# A nanobody against a DUF1905 domain-containing protein

This site on a DUF1905 domain-containing protein from Propionibacteriales mixes exposed aromatic rings with lysines, arginines and polar strand residues. A binder has to cover the greasy parts without burying charges or backbone groups that then lack a partner.

Target sequence: MEDFSFTAELWQWEAQTTSSWFFVSLPADLADDLRMEAGPPRGFGSIRVEVVIGSSVWKTSVFPSDGTFVLPVKKPVRVKEGIDPGDTVEVSVRPIDD

Starting nanobody (VHH): QVQLVESGGGLVQPGGSLRLSCAASGFSLRSLDNYWVRQAPGKGPEWLSHMSKNGDETKYTDSVKGRFTISRDNAKNTLYLQMNSLKPDDTAVYYCVAWDDEGSDFLYWGQGTQVTVSS

Predicted starting complex, target first:
């Protein structure tokens, strides 16, 4: 499977002061390439991916949003890599069929 | 096999109420955090409500706080969303989601149920 690399800003989904959801958004042209590489979509049209940020490697799903995908970044990764909302993050994703 | 199945959606007038259900099979809802998420046409996902895996903490986005209530029946392995005082802006597909931000890579979601709020 092909790796897709990009930079994006980490942002917090603001619903309440205690929200725990943090995302990066994929560039729109990369989203098209990802859809073509991935097989049939899963729930919400999501795609399973393996993600690399810094030294962190984990599996998650990207979800359709506003013509592209959003990627949730879980707390252990945010803590390990020392990243907060507003930071620019180098991200690599690879579609997986698990 | 793992499955989440939402039900209870439909067409309702403004000011009305609906109760959504999400029946889980193949895993226990209380083993993961549980969420209700909605997606209106052409918009990103909106995380509406969260219930912690042990059930002792619930959270709501500001747009639904006071109108929507998340609950769970562990014996039936079913998550609920009681929606009151519905507005046209609540029109969306509603999904239940089970996920553990702290460690597990497991993320389960359903196919969604349509809620339409219109005169």
């Amino acid at each position: 499977m092909e790796d897709f690399s990009f930079t994006a800003e980490l942002w917090q989904w603001e619903a309440q002061t205690t929200s725990s959801w943090f995302f990066v958004s994929l560039p729109a042209d990369l989203a098209d390439d990802l859809r073509m590489e991935a097989g049939p979509p899963r729930g919400f049209g999501s795609i399973r991916v393996e993600v690399v940020i810094g030294s962190s490697v984990w599996k998650t799903s990207v979800f359709p949003s506003d013509g592209t995908f959003v990627l949730p970044v879980k707390k252990p990764v945010r803590v390990k890599e020392g990243i907060d909302p507003g930071d620019t993050v180098e991200v690599s994703v690879r579609p997986i069929d698990d | 096999q793992v499955q989440l199945v939402e039900s209870g959606g439909g067409l309702v007038q403004p000011g009305g109420s609906l109760r959504l259900s999400c029946a889980a099979s193949g895993f226990s809802l209380r083993s993961l955090d549980n969420y209700w998420v909605r997606q209106a046409p052409g918009k990103g996902p909106e995380w509406l409500s969260h219930m912690s895996k042990n059930g002792d903490e619930t959270k709501y986005t500001d747009s639904v706080k006071g109108r929507f209530t998340i609950s769970r029946d562990n014996a039936k392995n079913t998550l609920y969303l009681q929606m009151n005082s519905l507005k046209p802006d609540d029109t969306a597909v509603y999904y239940c989601v089970a996920w553990d931000d702290e460690g597990s890579d497991f993320l389960y979601w359903g196919q969604g149920t349509q809620v339409t709020v219109s005169s």

All structures and outcomes here are predictions, with no affinity measurement behind them. Numbering runs sequentially along each chain, not by an antibody scheme. Every swap is in the binder and is made on the baseline, the best design so far.

## CDR3 and the surface around target Lys74

The first variant is Val97Met/Trp99Asn. Val97 has no steady contact, while Trp99 lies against target Trp21, Pro72 and Lys74. The pair is predicted to destabilize the complex, and no reliable pose emerges. Losing the aromatic packing is a plausible cause, though neither swap is isolated.

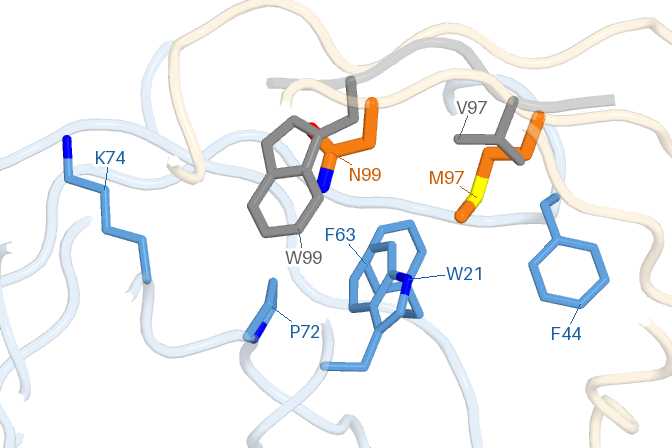
Trp99Asn and Val97Met near target Trp21, Phe63 and Pro72, with old side chains gray, new ones orange and target residues blue. Each close-up shows one of several predicted models, with close polar atoms joined by dashes; the text goes by what most predictions agree on, which may be fewer bonds.

Val97Asp/Asp101Gly/Glu102Ile changes Val97 and two acidic residues. Asp101 rests on target Lys74 and Lys75 and hydrogen-bonds to the latter's backbone; Glu102 grazes target Lys75 and Pro76. The variant comes out behind in the prediction, its placement uncertain. Glycine may remove an anchor and loosen the loop.

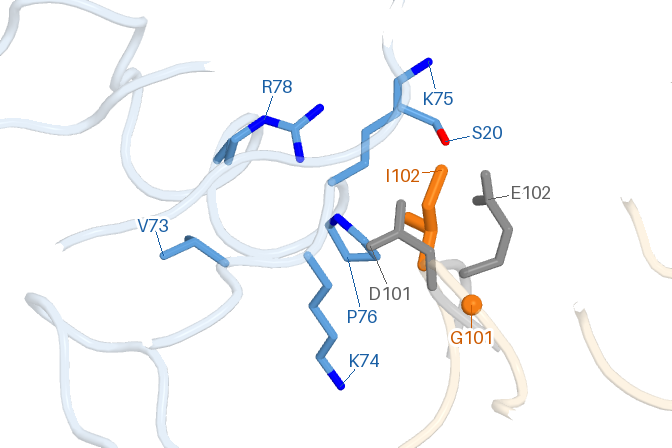
Asp101Gly and Glu102Ile beside target Lys74, Lys75 and Pro76.

Lys59Arg/Glu102Met/Gly103Ser alters the binder's Lys59, a CDR2 residue touching target Gln16, and two light contacts with target Lys74 to Pro76. The prediction is essentially unchanged, so the baseline stays. Met102 packs against target Lys75 and Pro76, but Arg59 only skims the surface and Ser103 has no steady partner. Small gains and losses may cancel.

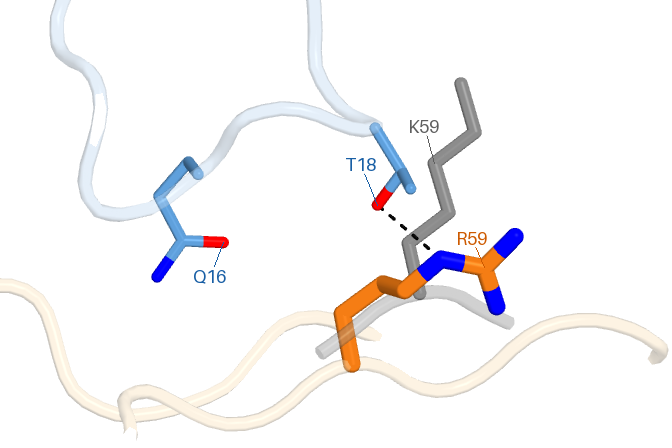
Lys59Arg beside target Gln16 and Thr18.

Asp101Trp/Asp105Ser/Leu107Val replaces the aspartate at target Lys75, a salt bridge to target Lys74, and a leucine on target Ser61 and Phe63. It is predicted to destabilize the complex. With three contacts altered and no dependable pose, the cause cannot be assigned.

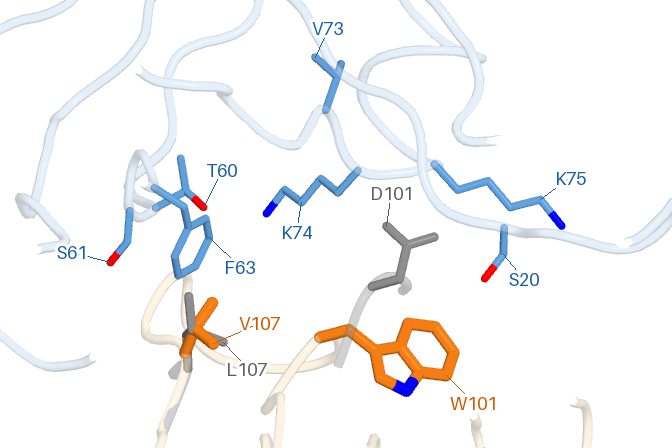
Asp101Trp and Leu107Val laid onto the baseline pose, near target Phe63, Lys74 and Lys75.

Trp99Tyr changes only the ring facing target Trp21, Pro72 and Lys74. This swap is predicted to stabilize the complex and enters the baseline. Tyr99 keeps just the Trp21 contact, while the binder's Gln39 and Pro45 settle on target Phe44, and framework contacts with target Ser65 and Phe23 disappear. The smaller ring may let the whole nanobody seat better.

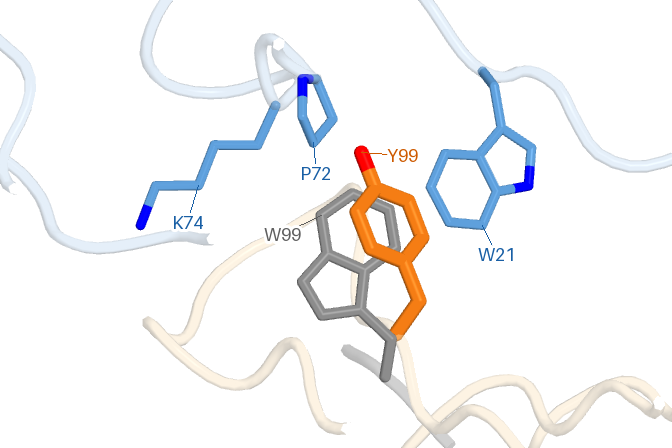
Trp99Tyr with target Trp21, Pro72 and Lys74.

## CDR3 along the target's Trp58 to Phe63 stretch

In Ser104Pro/Phe106Ser, the old serine makes a backbone hydrogen bond to target Lys74, and the phenylalanine has no steady contact. The variant comes out far ahead in the prediction, and both swaps are kept. Pro104 retains the bond, while Ser106 pairs backbone to backbone with target Lys59 and hydrogen-bonds to target Thr60. A small polar residue probably lets the loop reach the strand, and proline may stiffen it, but their shares are unknown.

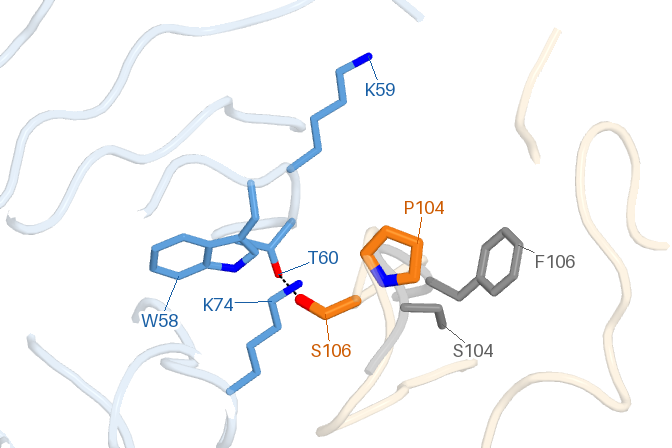
Phe106Ser and Ser104Pro with target Lys59, Thr60 and Lys74.

Next is Lys59Ala/Asp105Tyr/Tyr108Arg, at positions now touching target Thr17, Lys59 and Arg48, respectively. The prediction puts it behind. Ala59 barely reaches the target, Tyr105 has no steady contact, and Arg108 sits near target Arg42 and Arg48. Lost packing and charge repulsion could both contribute.

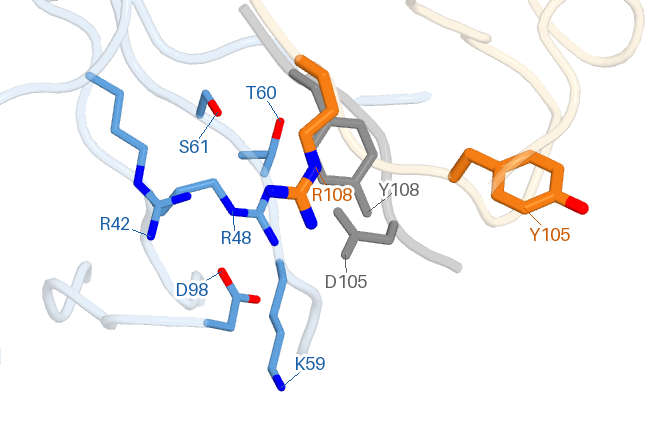
Tyr108Arg and Asp105Tyr near target Arg42, Arg48 and Lys59.

Tyr99Arg/Asp105Gln/Ser106Asp replaces the ring now on target Trp21 and Pro72, along with two residues at target Lys59 and Thr60. Strong destabilization is predicted, with no trustworthy pose. Arginine may be unwelcome near target Lys74, and aspartate may not reproduce serine's bonding.

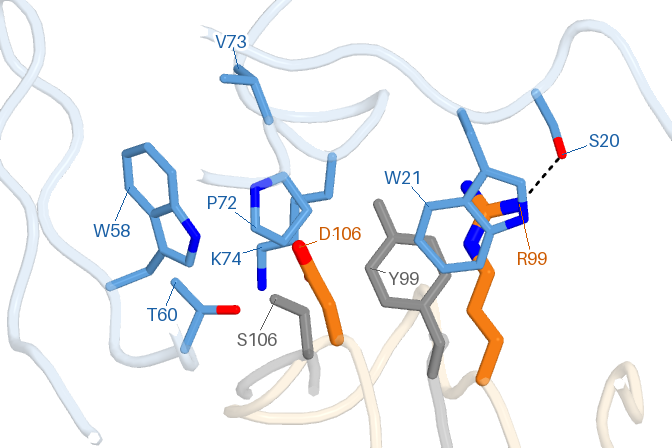
Tyr99Arg and Ser106Asp near target Trp21, Thr60 and Lys74.

Leu107Pro acts on a residue nestled among target Trp21, Ser61, Phe63 and Pro72, with backbone hydrogen bonds to target Arg48 and Ser61. It falls far behind in the prediction. Pro107 keeps only the two aromatic contacts. Proline has less reach and no backbone NH, which likely costs both packing and hydrogen bonding.

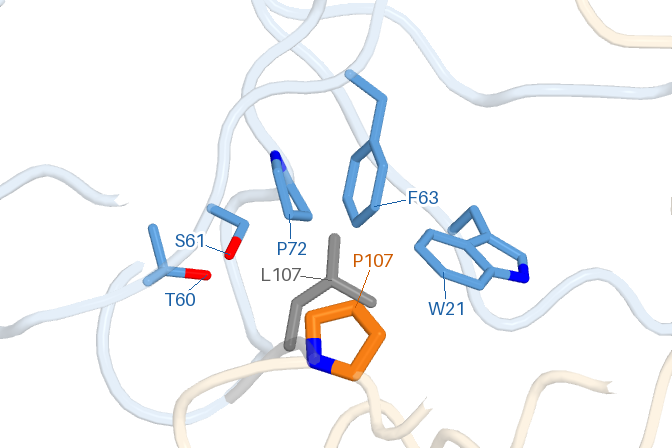
Leu107Pro among target Trp21, Ser61, Phe63 and Pro72.

Leu107Phe puts an aromatic ring in the same hydrophobic niche. It is predicted to destabilize the complex greatly, and the binder cannot be placed with confidence. Hydrophobicity alone seems insufficient: the niche probably needs leucine's size and shape.

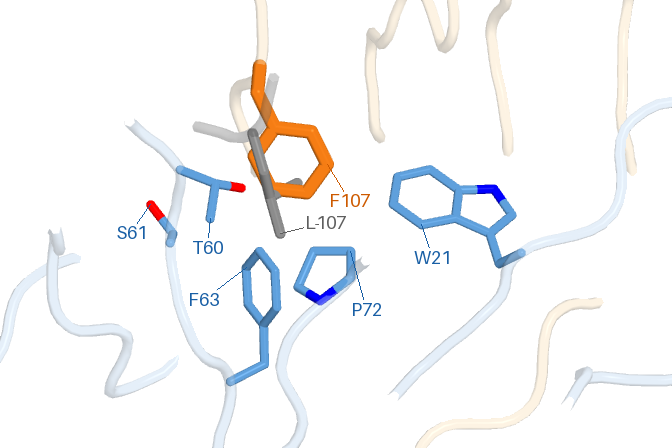
Leu107Phe among target Trp21, Phe63 and Pro72.

Asp101Tyr/Ser106Tyr exchanges two polar residues. Asp101 now forms a salt bridge with target Arg78 besides bonding to target Lys75, and Ser106 holds target Lys59 and Thr60. The variant comes out far behind in the prediction and has no settled pose. Bulky rings may disrupt close polar contacts at either position.

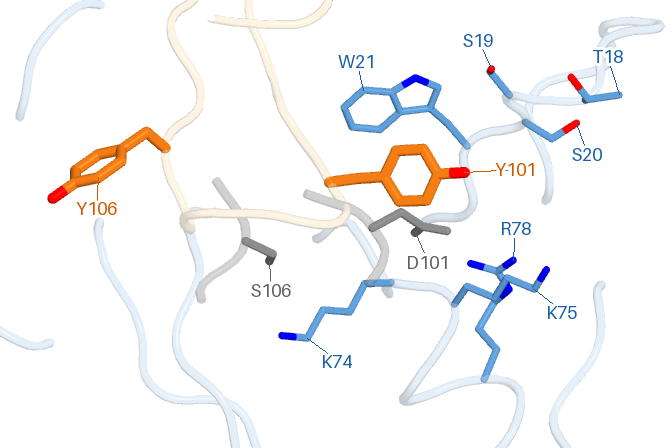
Asp101Tyr and Ser106Tyr with target Trp21, Lys75 and Arg78.

## The CDR3 flanks, from target Pro76 to Arg48

Arg30Ser/Glu102Tyr/Tyr108His changes a CDR1 residue with no steady contact, the glutamate grazing target Lys75 and Pro76, and the tyrosine on target Arg48. Together they are predicted to stabilize the complex, and all three carry forward. Tyr102 lies on target Pro76, His108 only brushes target Arg48 and Ser61, and Ser30 stays uninvolved. The binder's Pro104 also gains a backbone bond to target Lys59. Packing a ring against proline is an attractive explanation, but no variant isolates it.

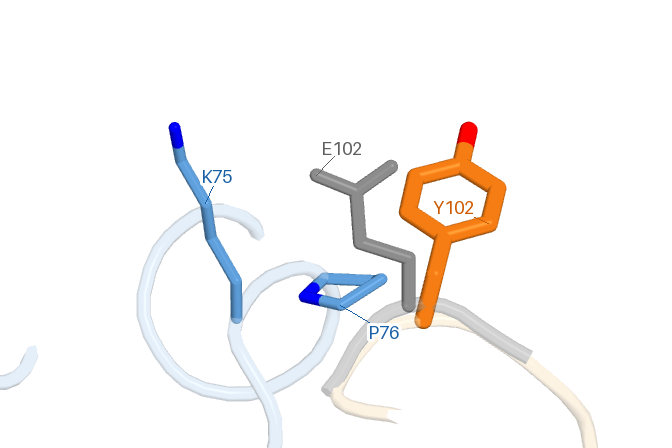
Glu102Tyr beside target Lys75 and Pro76.

Tyr102Ser/Gly103Leu/Leu107Asn replaces that ring, a glycine whose backbone bonds to target Lys74, and the leucine in the niche. The prediction shows a large destabilization, and the pose shifts. Leu103 keeps the backbone bond, but Ser102 and Asn107 make only glancing contacts, suggesting that small polar groups cannot replace the lost packing.

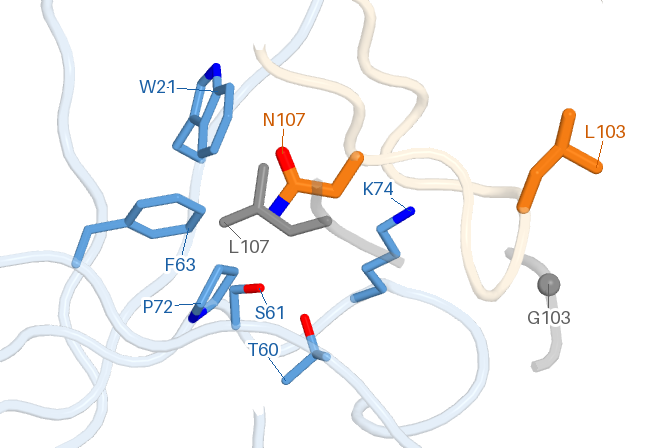
Leu107Asn and Gly103Leu with target Trp21, Phe63 and Lys74.

Tyr99His/Asp100Glu/Gly103Tyr alters the ring on target Trp21 and Pro72, an aspartate with no steady partner, and the glycine at target Lys74. It lands far behind in the prediction, without a credible pose. Histidine may pack less well, or the larger neighbors may distort the loop.

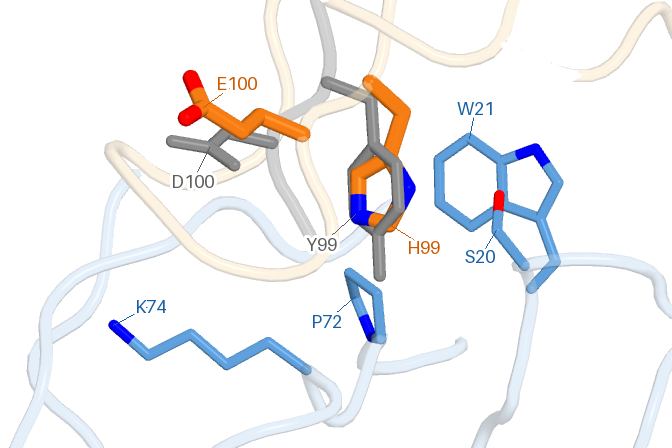
Tyr99His and Asp100Glu near target Trp21, Pro72 and Lys74.

## Polar contacts at target Lys59, Thr60 and Arg48

Ser106Trp/His108Asp changes the serine bonded to target Lys59 and Thr60 and the histidine brushing target Arg48. The pair is predicted to destabilize the complex severely. Asp108 gains a salt bridge to target Arg48, but Trp106 loses both strand bonds, which probably outweighs it.

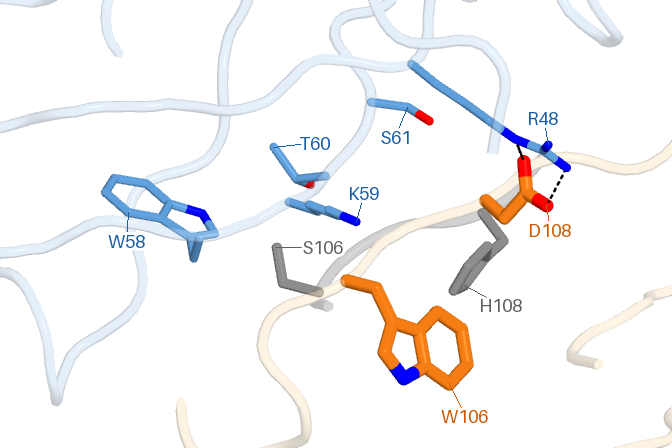
Ser106Trp and His108Asp with target Arg48, Lys59 and Thr60.

Ser106Leu replaces the same strand-bonded serine alone. It comes out far behind in the prediction, with no reliable placement. The result suggests that small size, a hydroxyl or both matter here, consistent with the variants carrying Phe, Asp, Tyr and Trp.

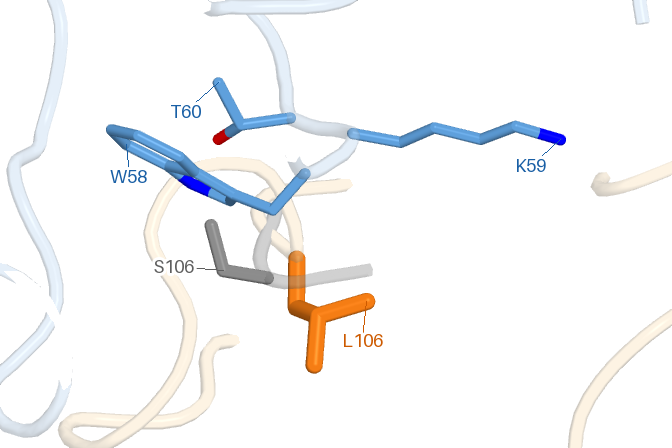
Ser106Leu laid onto the baseline pose, beside target Trp58, Lys59 and Thr60.

Asp100Tyr/Asp105His removes two negative charges. Asp100 has no steady contact; Asp105 now forms a salt bridge with target Arg48 and touches target Lys59, though it lies near target Asp98. A large destabilization is predicted, and the pose is unresolved. The lost bridge or an altered loop shape could be responsible.

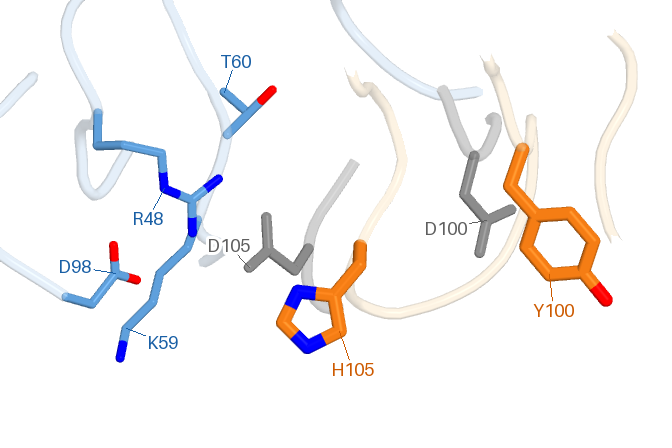
Asp105His and Asp100Tyr near target Arg48, Lys59 and Asp98.

## The whole interface

The best design carries Arg30Ser/Trp99Tyr/Glu102Tyr/Ser104Pro/Phe106Ser/Tyr108His. It comes out far ahead of the start in the prediction, with a confidently modelled interface.

Final sequence: QVQLVESGGGLVQPGGSLRLSCAASGFSLSSLDNYWVRQAPGKGPEWLSHMSKNGDETKYTDSVKGRFTISRDNAKNTLYLQMNSLKPDDTAVYYCVAYDDYGPDSLHWGQGTQVTVSS

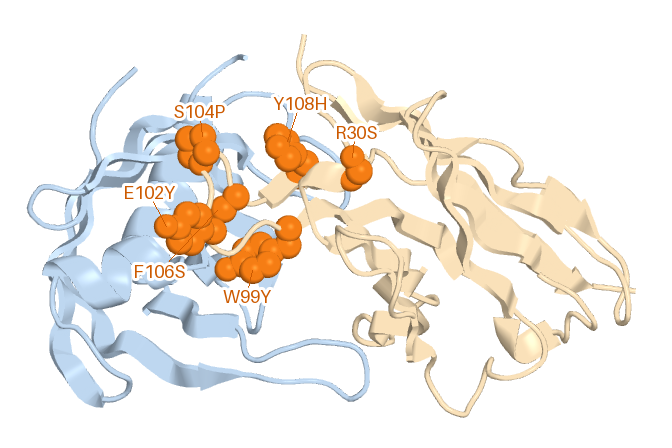
The final complex, with the target pale blue, the binder pale orange and side chains that differ from the start as orange spheres.

The predictions favor a CDR3 that combines closely fitted packing with backbone hydrogen bonds. Single swaps give the firmest guidance: leucine at 107 against target Trp21, Phe63 and Pro72; serine at 106 against target Lys59 and Thr60; and tyrosine over tryptophan at 99.

Combined swaps lend weaker support to proline at 104, tyrosine at 102 on target Pro76, and aspartates at 101 and 105 facing target Arg78 and Arg48. Around the loop, the binder's Tyr35 and Trp47 cover target Trp21, while its Tyr95 and Trp109 cover target Phe44, although no variant tests these contacts.

The predictions disfavor bulk at 106 and proline or phenylalanine at 107. More tentatively, they argue against a polar residue at 107, stripping the loop's aspartates, or setting an arginine beside the target's own positive charges.